# Mutating an antibody Fv against photosystem II extrinsic protein V

The target is photosystem II extrinsic protein V from Cyanidium caldarium.

Target sequence: IEVAKDTNGGILNIAPEQLKRGKRLFNSHCSSCHVGGITKTNPNIGLDLESLSLATPPRNNLDALVDYMKNPTTYDGSESIAQIHPSIASSDIFPKMRDLSEDDLYAIAAHILTQPQIQAEKWGGGKIYYTKRSM

Starting Fv, with heavy (H:) and light (L:) chains each numbered sequentially: VH: EVQLVQSGAEVKKPGSSVKVSCKASGGTSDNYYISWVRQAPGQGLEWMGAITSKYGSTNYAQKFQGRVTITADESTSTAYMELSSLRSEDTAVYYCARLDSFDDLYYYWGQGTLVTVSS VL: NFMLTQPHSVSESPGKTVTISCTRSSGSIKSAYVQWYQQRPGSAPTTVIYESNKRPSGVPDRFSGSIDSSSNSASLTISGLKTEDEADYYCQSLDFRHGGYIFGGGTKLTVL

Predicted structure:
């Protein structure tokens, strides 16, 4: 499954092991707030490709999602939210983040970016089921 | 299991291309992953690239980028690896290896195809 | 990009135990699963360990795989050595950043 690697047109084909590892790590580190690609603390902004693309900077690529997990920002990019969102930068507050290597962050990002192709409208909670079935 | 049968040995001249086939039997998944690996005489295994069958997505080792093309024909359960601009250093046994399930990272291997590049 | 380093050769007597190491040069060995392949002379590789410590059906339980974070290495252990175990052994791991596979250089096992 291909995903955007960066904003420069880079593309990466995600290997089966990355998908398997990313799913496990997402479930253990992210799904308490983001199960099914939603955001429980802010249901208006999920992990669907549209929501990610409209962030500042856009977060619809691997490098940008990994950067977010290292040092998260507000949706408009204006300030850090590391004190209230799990990240590498805030691993003193969120100790589960200490166990994640950079490769683990890329696996989690790959899970997030591949789910629209795998789960379609079910990922992110923003799309109606019937639109996908008519295709 | 899955059984992989590759095309027969080939002798090629430098500058030409070779296309090796890999046909699967016994597989049950419509979404499988085929990896191509080569082994020069007396040398170890070297990964060349891979394809995901359902999405047609390819990934190539940087060493082979621009010379290798990997394709799959789902109707015949056959994957192909084509290597262009052949040199004597490309003399090797070429293997295909298949993951039939993404839940178990267990590879099935083909028997290998000897490609000899000589003038 | 990382390398997987294996000893060039190991030897041991029938009935004994051998361990073949696979050391990762950069990043953590735990970042990806390690596969082990057996290749007898003139034959294609076959999988003897996948996902670091799992045995395929038909592989004897005297084959085992393990990970050691302190040495940043994986190991293939073969107990109760038989002459049929004489082969080349390769470790393999995924480079998550580039999506490609890395193979170790291979180890020739001789059963004396």
């Amino acid at each position: 499954i291909e995903v955007a690697k960066d904003t420069n047109g880079g593309i990466l084909n995600i290997a089966p092991e990355q998908l398997k590892r990313g799913k496990r790590l997402f479930n253990s580190h992210c799904s308490s707030c983001h199960v099914g690609g939603i955001t429980k603390t802010n249901p208006n902004i999920g992990l669907d490709l549209e929501s990610l693309s409209l962030a500042t900077p856009p977060r619809n690529n691997l490098d940008a999602l990994v950067d977010y997990m290292k040092n998260p920002t507000t949706y408009d990019g204006s300030e850090s939210i590391a004190q209230i969102h799990p990240s590498i930068a805030s691993s003193d507050i969120f100790p589960k983040m200490r166990d994640l290597s950079e490769d683990d962050l890329y696996a989690i990002a790959a899970h997030i970016l591949t789910q629209p192709q795998i789960q379609a409208e079910k990922w992110g909670g923003g799309k109606i089921y019937y639109t996908k079935r008519s295709m | 299991e899955v059984q992989l049968v590759q095309s027969g040995a080939e002798v090629k001249k430098p500058g030409s291309s070779v296309k090796v086939s890999c046909k699967a039997s016994g597989g049950t998944s419509d979404n499988y992953y085929i990896s191509w690996v080569r082994q020069a005489p007396g040398q170890g295994l070297e990964w060349m690239g891979a394809i995901t069958s359902k999405y047609g997505s390819t990934n190539y080792a940087q060493k082979f980028q621009g010379r290798v093309t990997i394709t799959a024909d789902e109707s015949t359960s056959t994957a192909y690896m084509e290597l262009s601009s052949l040199r004597s250093e490309d003399t090797a046994v070429y293997y295909c290896a298949r993951l039939d399930s993404f839940d178990d990272l267990y590879y099935y291997w083909g028997q290998g195809t000897l490609v000899t590049v000589s003038s | 990009n990382f390398m997987l380093t294996q000893p060039h050769s190991v030897s041991e007597s029938p009935g004994k135990t051998v361990t073949i190491s696979c050391t990762r040069s950069s990043g953590s060995i735990k970042s990806a699963y390690v596969q082990w392949y057996q290749q007898r002379p003139g034959s294609a590789p076959t999988t003897v360990i996948y996902e670091s410590n799992k045995r395929p059906s038909g592989v004897p339980d005297r084959f085992s795989g393990s990970i050691d974070s302190s040495s940043n290495s994986a190991s293939l252990t073969i107990s109760g050595l038989k002459t049929e175990d004489e082969a080349d052994y390769y470790c393999q791991s995924l480079d998550f950043r580039h999506g490609g596979y890395i193979f170790g250089g291979g180890t020739k096992l001789t059963v004396l």

All structures and binding effects here are computed rather than measured, so they may be mistaken.

## 1. L:Glu51 to tyrosine

The first variant puts tyrosine in place of L:Glu51, a CDR-L2 residue that forms a salt bridge with target Lys20. By the model, it is far less likely to bind, so the starting Fv remains the working design. No reliable bound structure emerges. Tyrosine removes the charge, and its bulky ring may fit poorly beside the lysine.

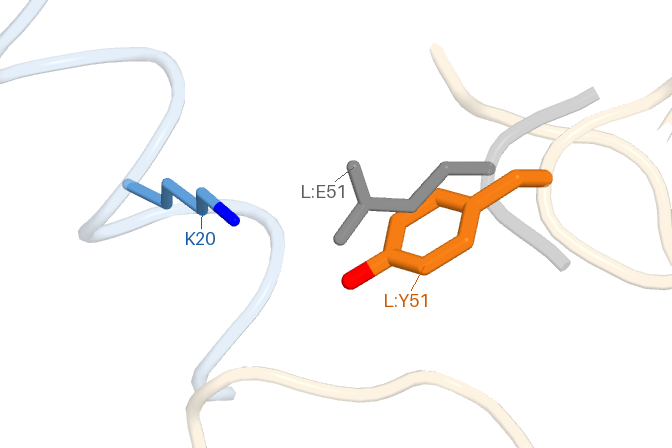
Tyrosine (orange) in place of L:Glu51 (gray), with target Lys20 (blue). Each close-up shows one of several predicted models, with close polar atoms joined by dashes; some don't hold up in repeat predictions, and the text doesn't count them.

## 2. H:Ser57 to arginine

In CDR-H2, arginine goes in place of H:Ser57, which rests against target Glu2 and hydrogen-bonds through its backbone to target Asn13. The modelled interface deteriorates sharply, and the mutation is dropped. The model cannot place this Fv with confidence; plausibly, a long charged side chain has no room where serine sits so close to the target.

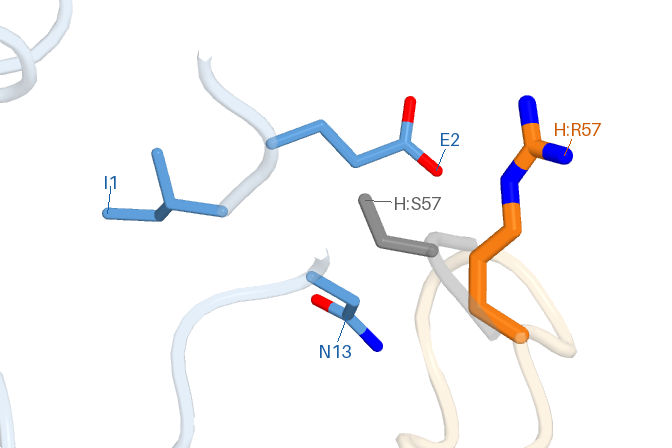
Arginine in place of H:Ser57, with target Ile1, Glu2 and Asn13.

## 3. L:Phe96 to lysine

This variant has lysine in place of L:Phe96 in CDR-L3. The phenylalanine lies against target Glu17, Gln18, Arg21 and Asp103, and its backbone hydrogen-bonds to Gln18. The modelled interaction gets much weaker, so phenylalanine stays. There is no dependable complex to inspect, but a positive charge near target Arg21 may be costly despite the neighboring acids.

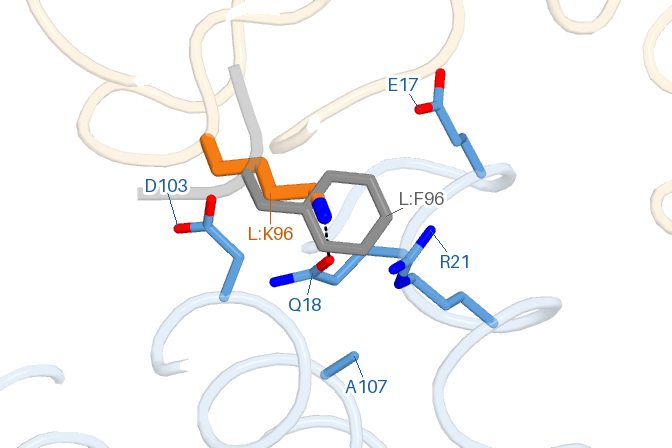
Lysine in place of L:Phe96, with target Glu17, Gln18, Arg21 and Asp103.

## 4. H:Asn59 to threonine

Threonine goes in place of H:Asn59, a CDR-H2 residue that only grazes target Asn13. Predicted binding is about the same, and the working design is unchanged. Threonine and H:Ser57 gain hydrogen bonds to target Asn13, and H:Leu105 reaches target Lys20. The new bonds may simply replace ones made with water.

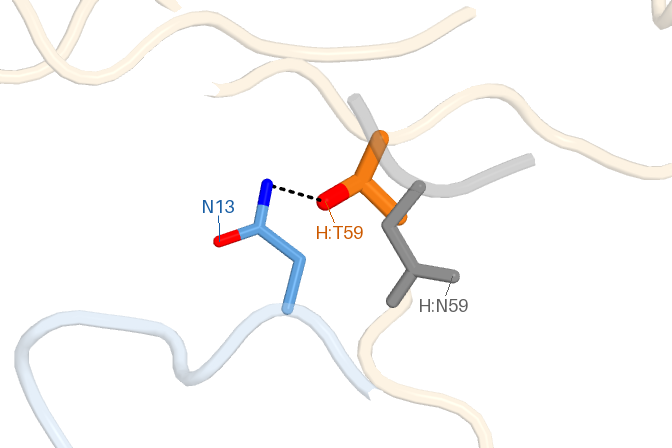
Threonine in place of H:Asn59, with target Asn13.

## 5. H:Thr58 to tyrosine

Next door, tyrosine goes in place of H:Thr58, which brushes target Glu2 and Asn13. The modelled interface deteriorates, and threonine is retained. Tyrosine engages those residues no better. Elsewhere, H:Tyr33 and H:Ser57 gain contacts, but H:Leu105 leaves target Pro16 and L:Glu51 loses its salt bridge. The ring may shift the fit without contributing much itself.

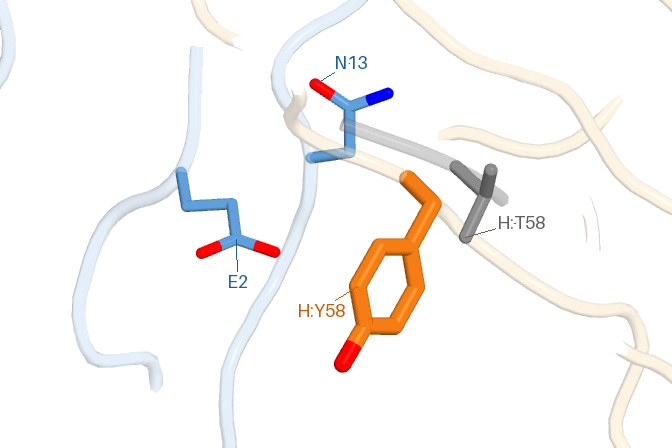
Tyrosine in place of H:Thr58, with target Glu2 and Asn13.

## 6. L:Ser28 and L:Gly99

Here asparagine goes in place of L:Ser28 in CDR-L1, and serine in place of L:Gly99 in CDR-L3. The former position has no lasting target contact; the latter skims target Leu12, Ala15 and Gln18. The modelled interaction gets stronger, and both mutations enter the working design.

L:Ser99 hydrogen-bonds to target Gln18 and to the backbone of target Asn13 and Ala15, while nestling against Ile14. L:Asn28 hardly reaches target Asp103, and the L:Glu51 salt bridge is lost. A small hydroxyl meeting exposed backbone looks the likelier source of the gain, though neither mutation is tested alone.

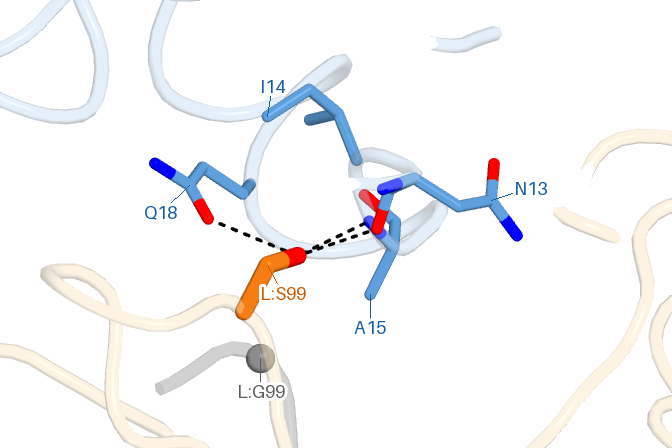
Serine in place of L:Gly99, with target Asn13, Ile14, Ala15 and Gln18.

## 7. L:Phe96 to valine

Valine goes in place of L:Phe96, which now contacts target Glu17, Gln18, Arg21, Asp103 and Ala107. The model finds this variant more likely to bind, and it becomes the working design.

Valine touches only target Gln18 and Asp103, but H:Leu105 settles against target Pro16 and Lys20, and L:Glu51 recovers its salt bridge. A smaller side chain that stays nonpolar, unlike lysine, may let the other loops seat better.

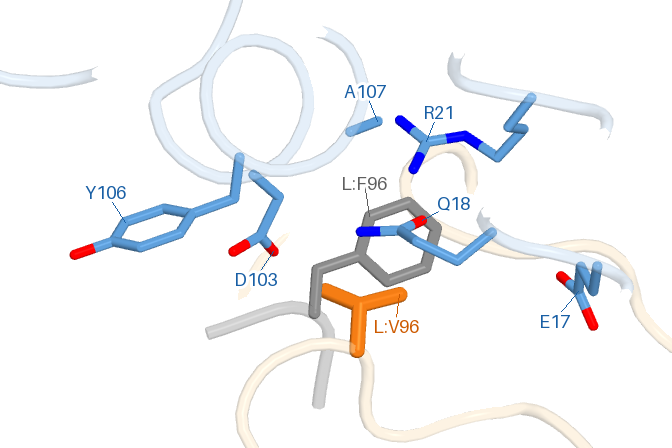
Valine in place of L:Phe96, with target Glu17, Gln18, Arg21, Asp103 and Ala107.

## 8. H:Asn59, H:Leu105 and L:Ser99

This variant combines leucine in place of H:Asn59, glutamine in place of H:Leu105 and asparagine in place of L:Ser99. H:Asn59 and L:Ser99 hydrogen-bond to the backbone of target Asn13, while H:Leu105, in CDR-H3, lies across target Pro16, Glu17 and Lys20.

Binding becomes far less likely, by the model, and all three are discarded. No trustworthy arrangement is predicted. Lost hydrogen bonding, poorer nonpolar packing and crowding at the serine's site are all possible causes.

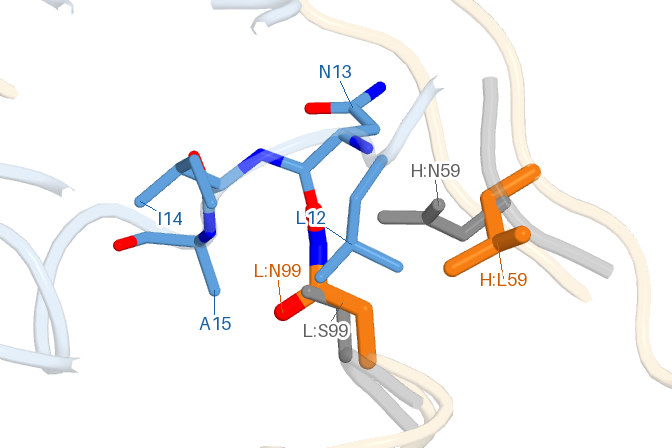
Asparagine in place of L:Ser99 and leucine in place of H:Asn59, with target Leu12 through Ala15.

## 9. H:Tyr55, L:Ser31 and L:Arg97

The mutations are phenylalanine in place of H:Tyr55 (CDR-H2) and lysine in place of both L:Ser31 (CDR-L1) and L:Arg97 (CDR-L3). The tyrosine touches target Ile1, and the serine hydrogen-bonds to target Arg21 and Asp103. The arginine forms salt bridges with target Glu102 and Asp103 and leans on Tyr106.

The modelled interface deteriorates greatly, so none is kept. H:Phe55 preserves its contact and L:Lys31 pairs with target Asp104, but L:Lys97 merely grazes target Leu12, and H:Ser57 loses its contacts. Lysine may be unable to replace arginine's broad, flat charged group, although that mutation is not isolated.

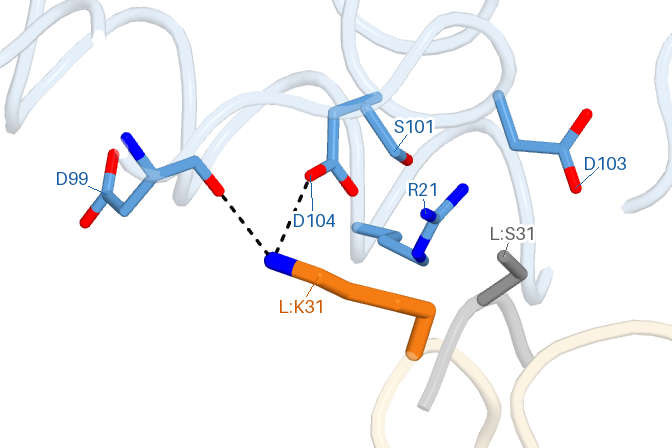
Lysine in place of L:Ser31, with target Arg21, Asp99, Asp103 and Asp104.

## 10. H:Tyr107 to tryptophan

In CDR-H3, tryptophan goes in place of H:Tyr107, which makes no consistent contact with the target. The modelled interaction gets slightly stronger, and the mutation is carried forward. Tryptophan makes no consistent contact either, so the contacts do not explain this small gain.

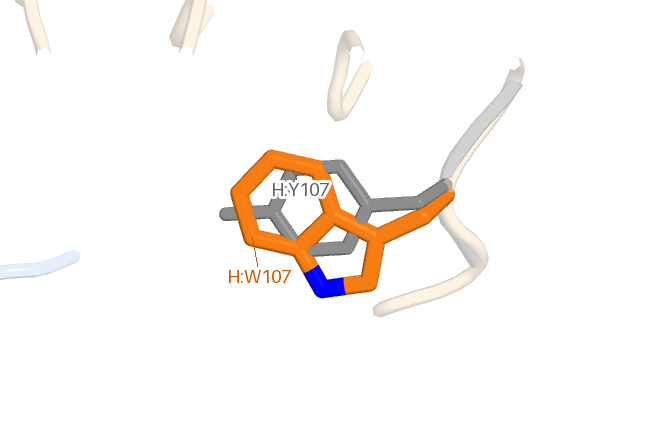
Tryptophan in place of H:Tyr107, with no target residue near enough to draw.

## 11. H:Asp104, H:Leu105 and L:Arg97

This variant has glutamine in place of H:Asp104, methionine in place of H:Leu105 and tryptophan in place of L:Arg97. The CDR-H3 aspartate only brushes target Lys20, the leucine covers target Pro16, Glu17 and Lys20, and the arginine holds target Glu102, Asp103 and Tyr106.

By the model it is less likely to bind, and the working design stands. L:Trp97 touches target Tyr106 and hydrogen-bonds to Asp103 but cannot form salt bridges. H:Met105 loses target Lys20, and H:Gln104 stays peripheral. Losing arginine's charge pairing is again a reasonable suspect.

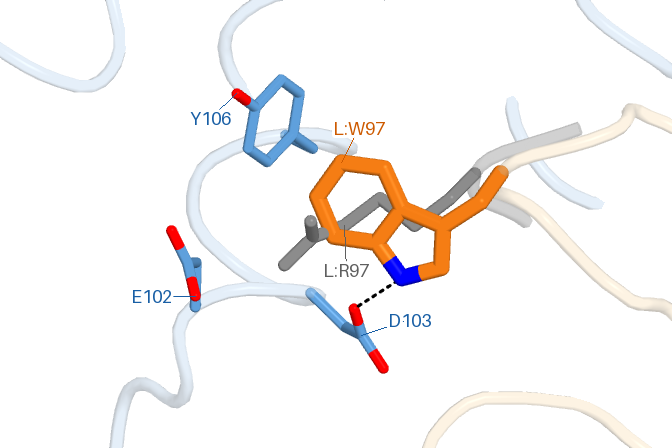
Tryptophan in place of L:Arg97, with target Glu102, Asp103 and Tyr106.

## 12. H:Asp103 to glutamine

Glutamine goes in place of H:Asp103, a CDR-H3 residue whose backbone hydrogen-bonds to target Lys20. The modelled interaction hardly changes, and aspartate stays. Glutamine makes the same backbone bond, which probably explains the tolerance. Meanwhile, H:Ser57 loses its hydrogen bonds to target Asn13 and H:Asn59 gains one.

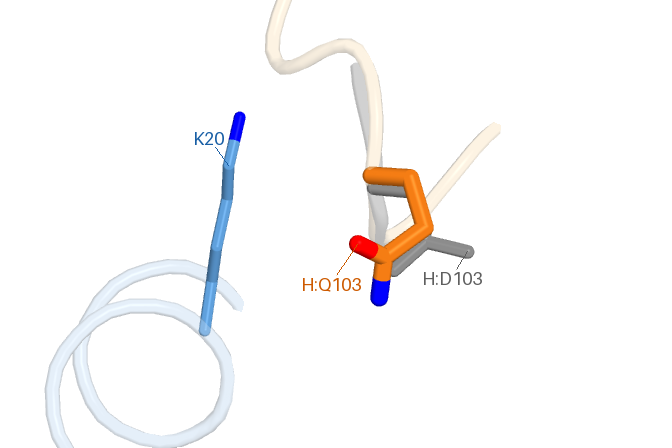
Glutamine in place of H:Asp103, with target Lys20.

## 13. H:Thr52, H:Phe102 and L:Tyr33

Alanine goes in place of H:Thr52 (CDR-H2), methionine in place of H:Phe102 (CDR-H3) and isoleucine in place of L:Tyr33 (CDR-L1). The threonine skims target Ile1 and Asn13, the phenylalanine covers target Pro16 and Leu19, and the tyrosine contacts target Glu17.

The model rates binding about equally likely, and the set is not adopted. H:Ala52 has no lasting contact, H:Met102 keeps target Pro16, and L:Ile33 meets target Glu17 and Lys20. Other nonpolar side chains seem able to stand in for these rings, though opposing effects could cancel.

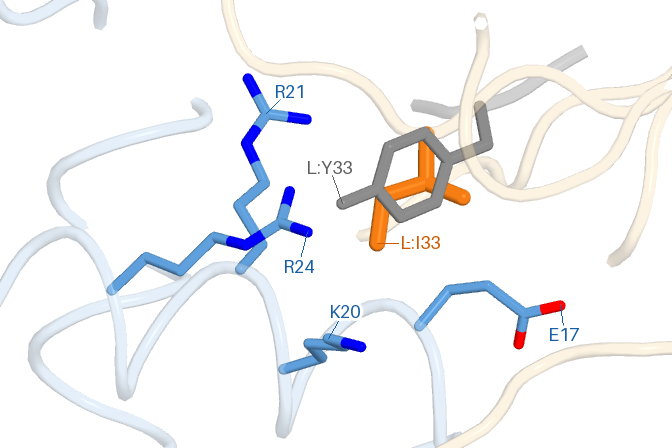
Isoleucine in place of L:Tyr33, with target Glu17, Lys20, Arg21 and Arg24.

## 14. L:Glu51 and L:Tyr101

This variant pairs glutamine in place of L:Glu51, the salt-bridge partner of target Lys20, with isoleucine in place of L:Tyr101, a CDR-L3 residue lightly touching target Ala15 and Glu17. The modelled interface holds about level, and neither mutation is kept.

L:Gln51 hydrogen-bonds to target Lys20, while L:Ile101 has no persistent contact. This suggests that the tyrosine in variant 1 suffers more from its shape than from its lack of charge.

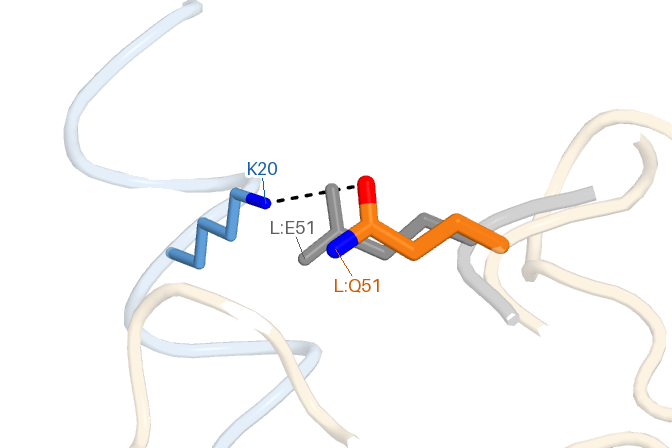
Glutamine in place of L:Glu51, with target Lys20.

## 15. L:Lys30, L:Ser31 and L:Val96

Aspartate goes in place of L:Lys30, glutamate in place of L:Ser31 and glutamine in place of L:Val96. The CDR-L1 lysine grazes target Arg21, the serine hydrogen-bonds to target Arg21 and Asp103, and the valine sits against target Gln18 and Asp103.

A much weaker modelled interaction results, leaving the working design as it is. L:Asp30 stays marginal, and L:Gln96 still contacts valine's partners. L:Glu31 gains a hydrogen bond to target Ser101 but brings negative charge beside target Asp103 and Asp104. Repulsion is a likely contributor, though the other mutations may share the blame.

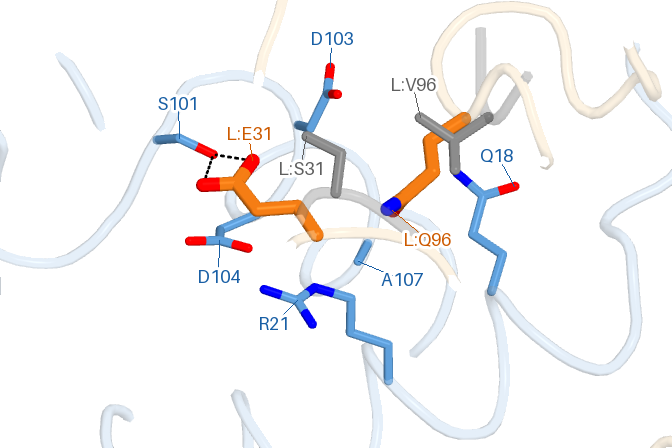
Glutamate in place of L:Ser31 and glutamine in place of L:Val96, with target Gln18, Arg21, Ser101, Asp103 and Asp104.

## 16. L:Leu94, L:Val96 and L:Gly100

Within CDR-L3, valine goes in place of L:Leu94, phenylalanine in place of L:Val96 and serine in place of L:Gly100. L:Leu94 touches target Ala15 and Glu17, L:Val96 touches target Gln18 and Asp103, and the glycine has no regular partner. The modelled interface improves, and all three are kept.

L:Phe96 again spans target Glu17, Gln18, Arg21, Asp103 and Ala107. L:Val94 keeps only target Glu17, and L:Ser100 has no lasting contact. Elsewhere, H:Trp107 hydrogen-bonds to target Glu17 and L:Arg24 pairs with target Asp103. Since valine beats phenylalanine in variant 7, the ring's value may depend on its neighbors, or the other mutations may supply the gain.

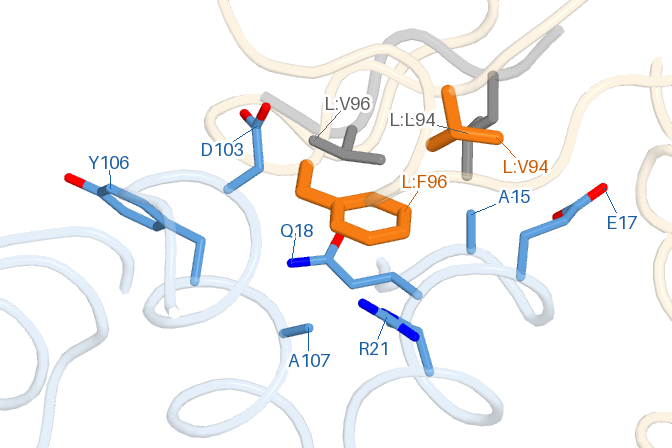
Phenylalanine in place of L:Val96 and valine in place of L:Leu94, with target Ala15, Glu17, Gln18, Arg21 and Asp103.

## The resulting design

Variant 16 is the best overall and, by the model, far more likely to bind than the start, with a confidently predicted interface. It carries H:Trp107, L:Asn28, L:Val94, L:Ser99 and L:Ser100, with the original L:Phe96 restored.

Final sequence: VH: EVQLVQSGAEVKKPGSSVKVSCKASGGTSDNYYISWVRQAPGQGLEWMGAITSKYGSTNYAQKFQGRVTITADESTSTAYMELSSLRSEDTAVYYCARLDSFDDLYWYWGQGTLVTVSS VL: NFMLTQPHSVSESPGKTVTISCTRSSGNIKSAYVQWYQQRPGSAPTTVIYESNKRPSGVPDRFSGSIDSSSNSASLTISGLKTEDEADYYCQSVDFRHSSYIFGGGTKLTVL

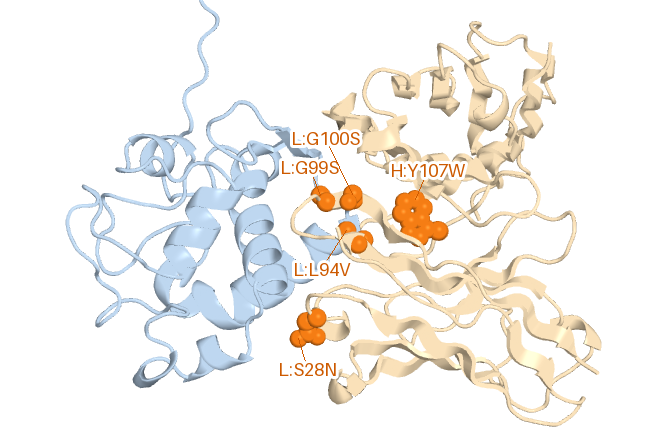
The whole final complex, with the target pale blue, the binder pale orange and side chains that differ from the start as orange spheres.

## What this target wants from a binder

The predictions favor nonpolar packing around target Pro16, supplied by H:Tyr33, H:Leu99, H:Phe102 and H:Leu105, and small polar residues at H:Ser57 and L:Ser99 beside target Asn13. Every clear gain involves CDR-L3. There the model prefers phenylalanine or valine at L:96, apparently depending on the surrounding loop, and arginine at L:97 facing target Glu102 and Tyr106. Target Lys20 accepts glutamate or glutamine at L:51, and small, neutral L:Ser31 suits the acidic patch at target Asp103 and Asp104.

Single mutations argue against arginine at H:57, tyrosine at H:58 or L:51, and lysine at L:96. Less certainly, because the mutations come in groups, the predictions also disfavor replacing L:Arg97 or H:Leu105, or putting a long side chain of either charge at L:31.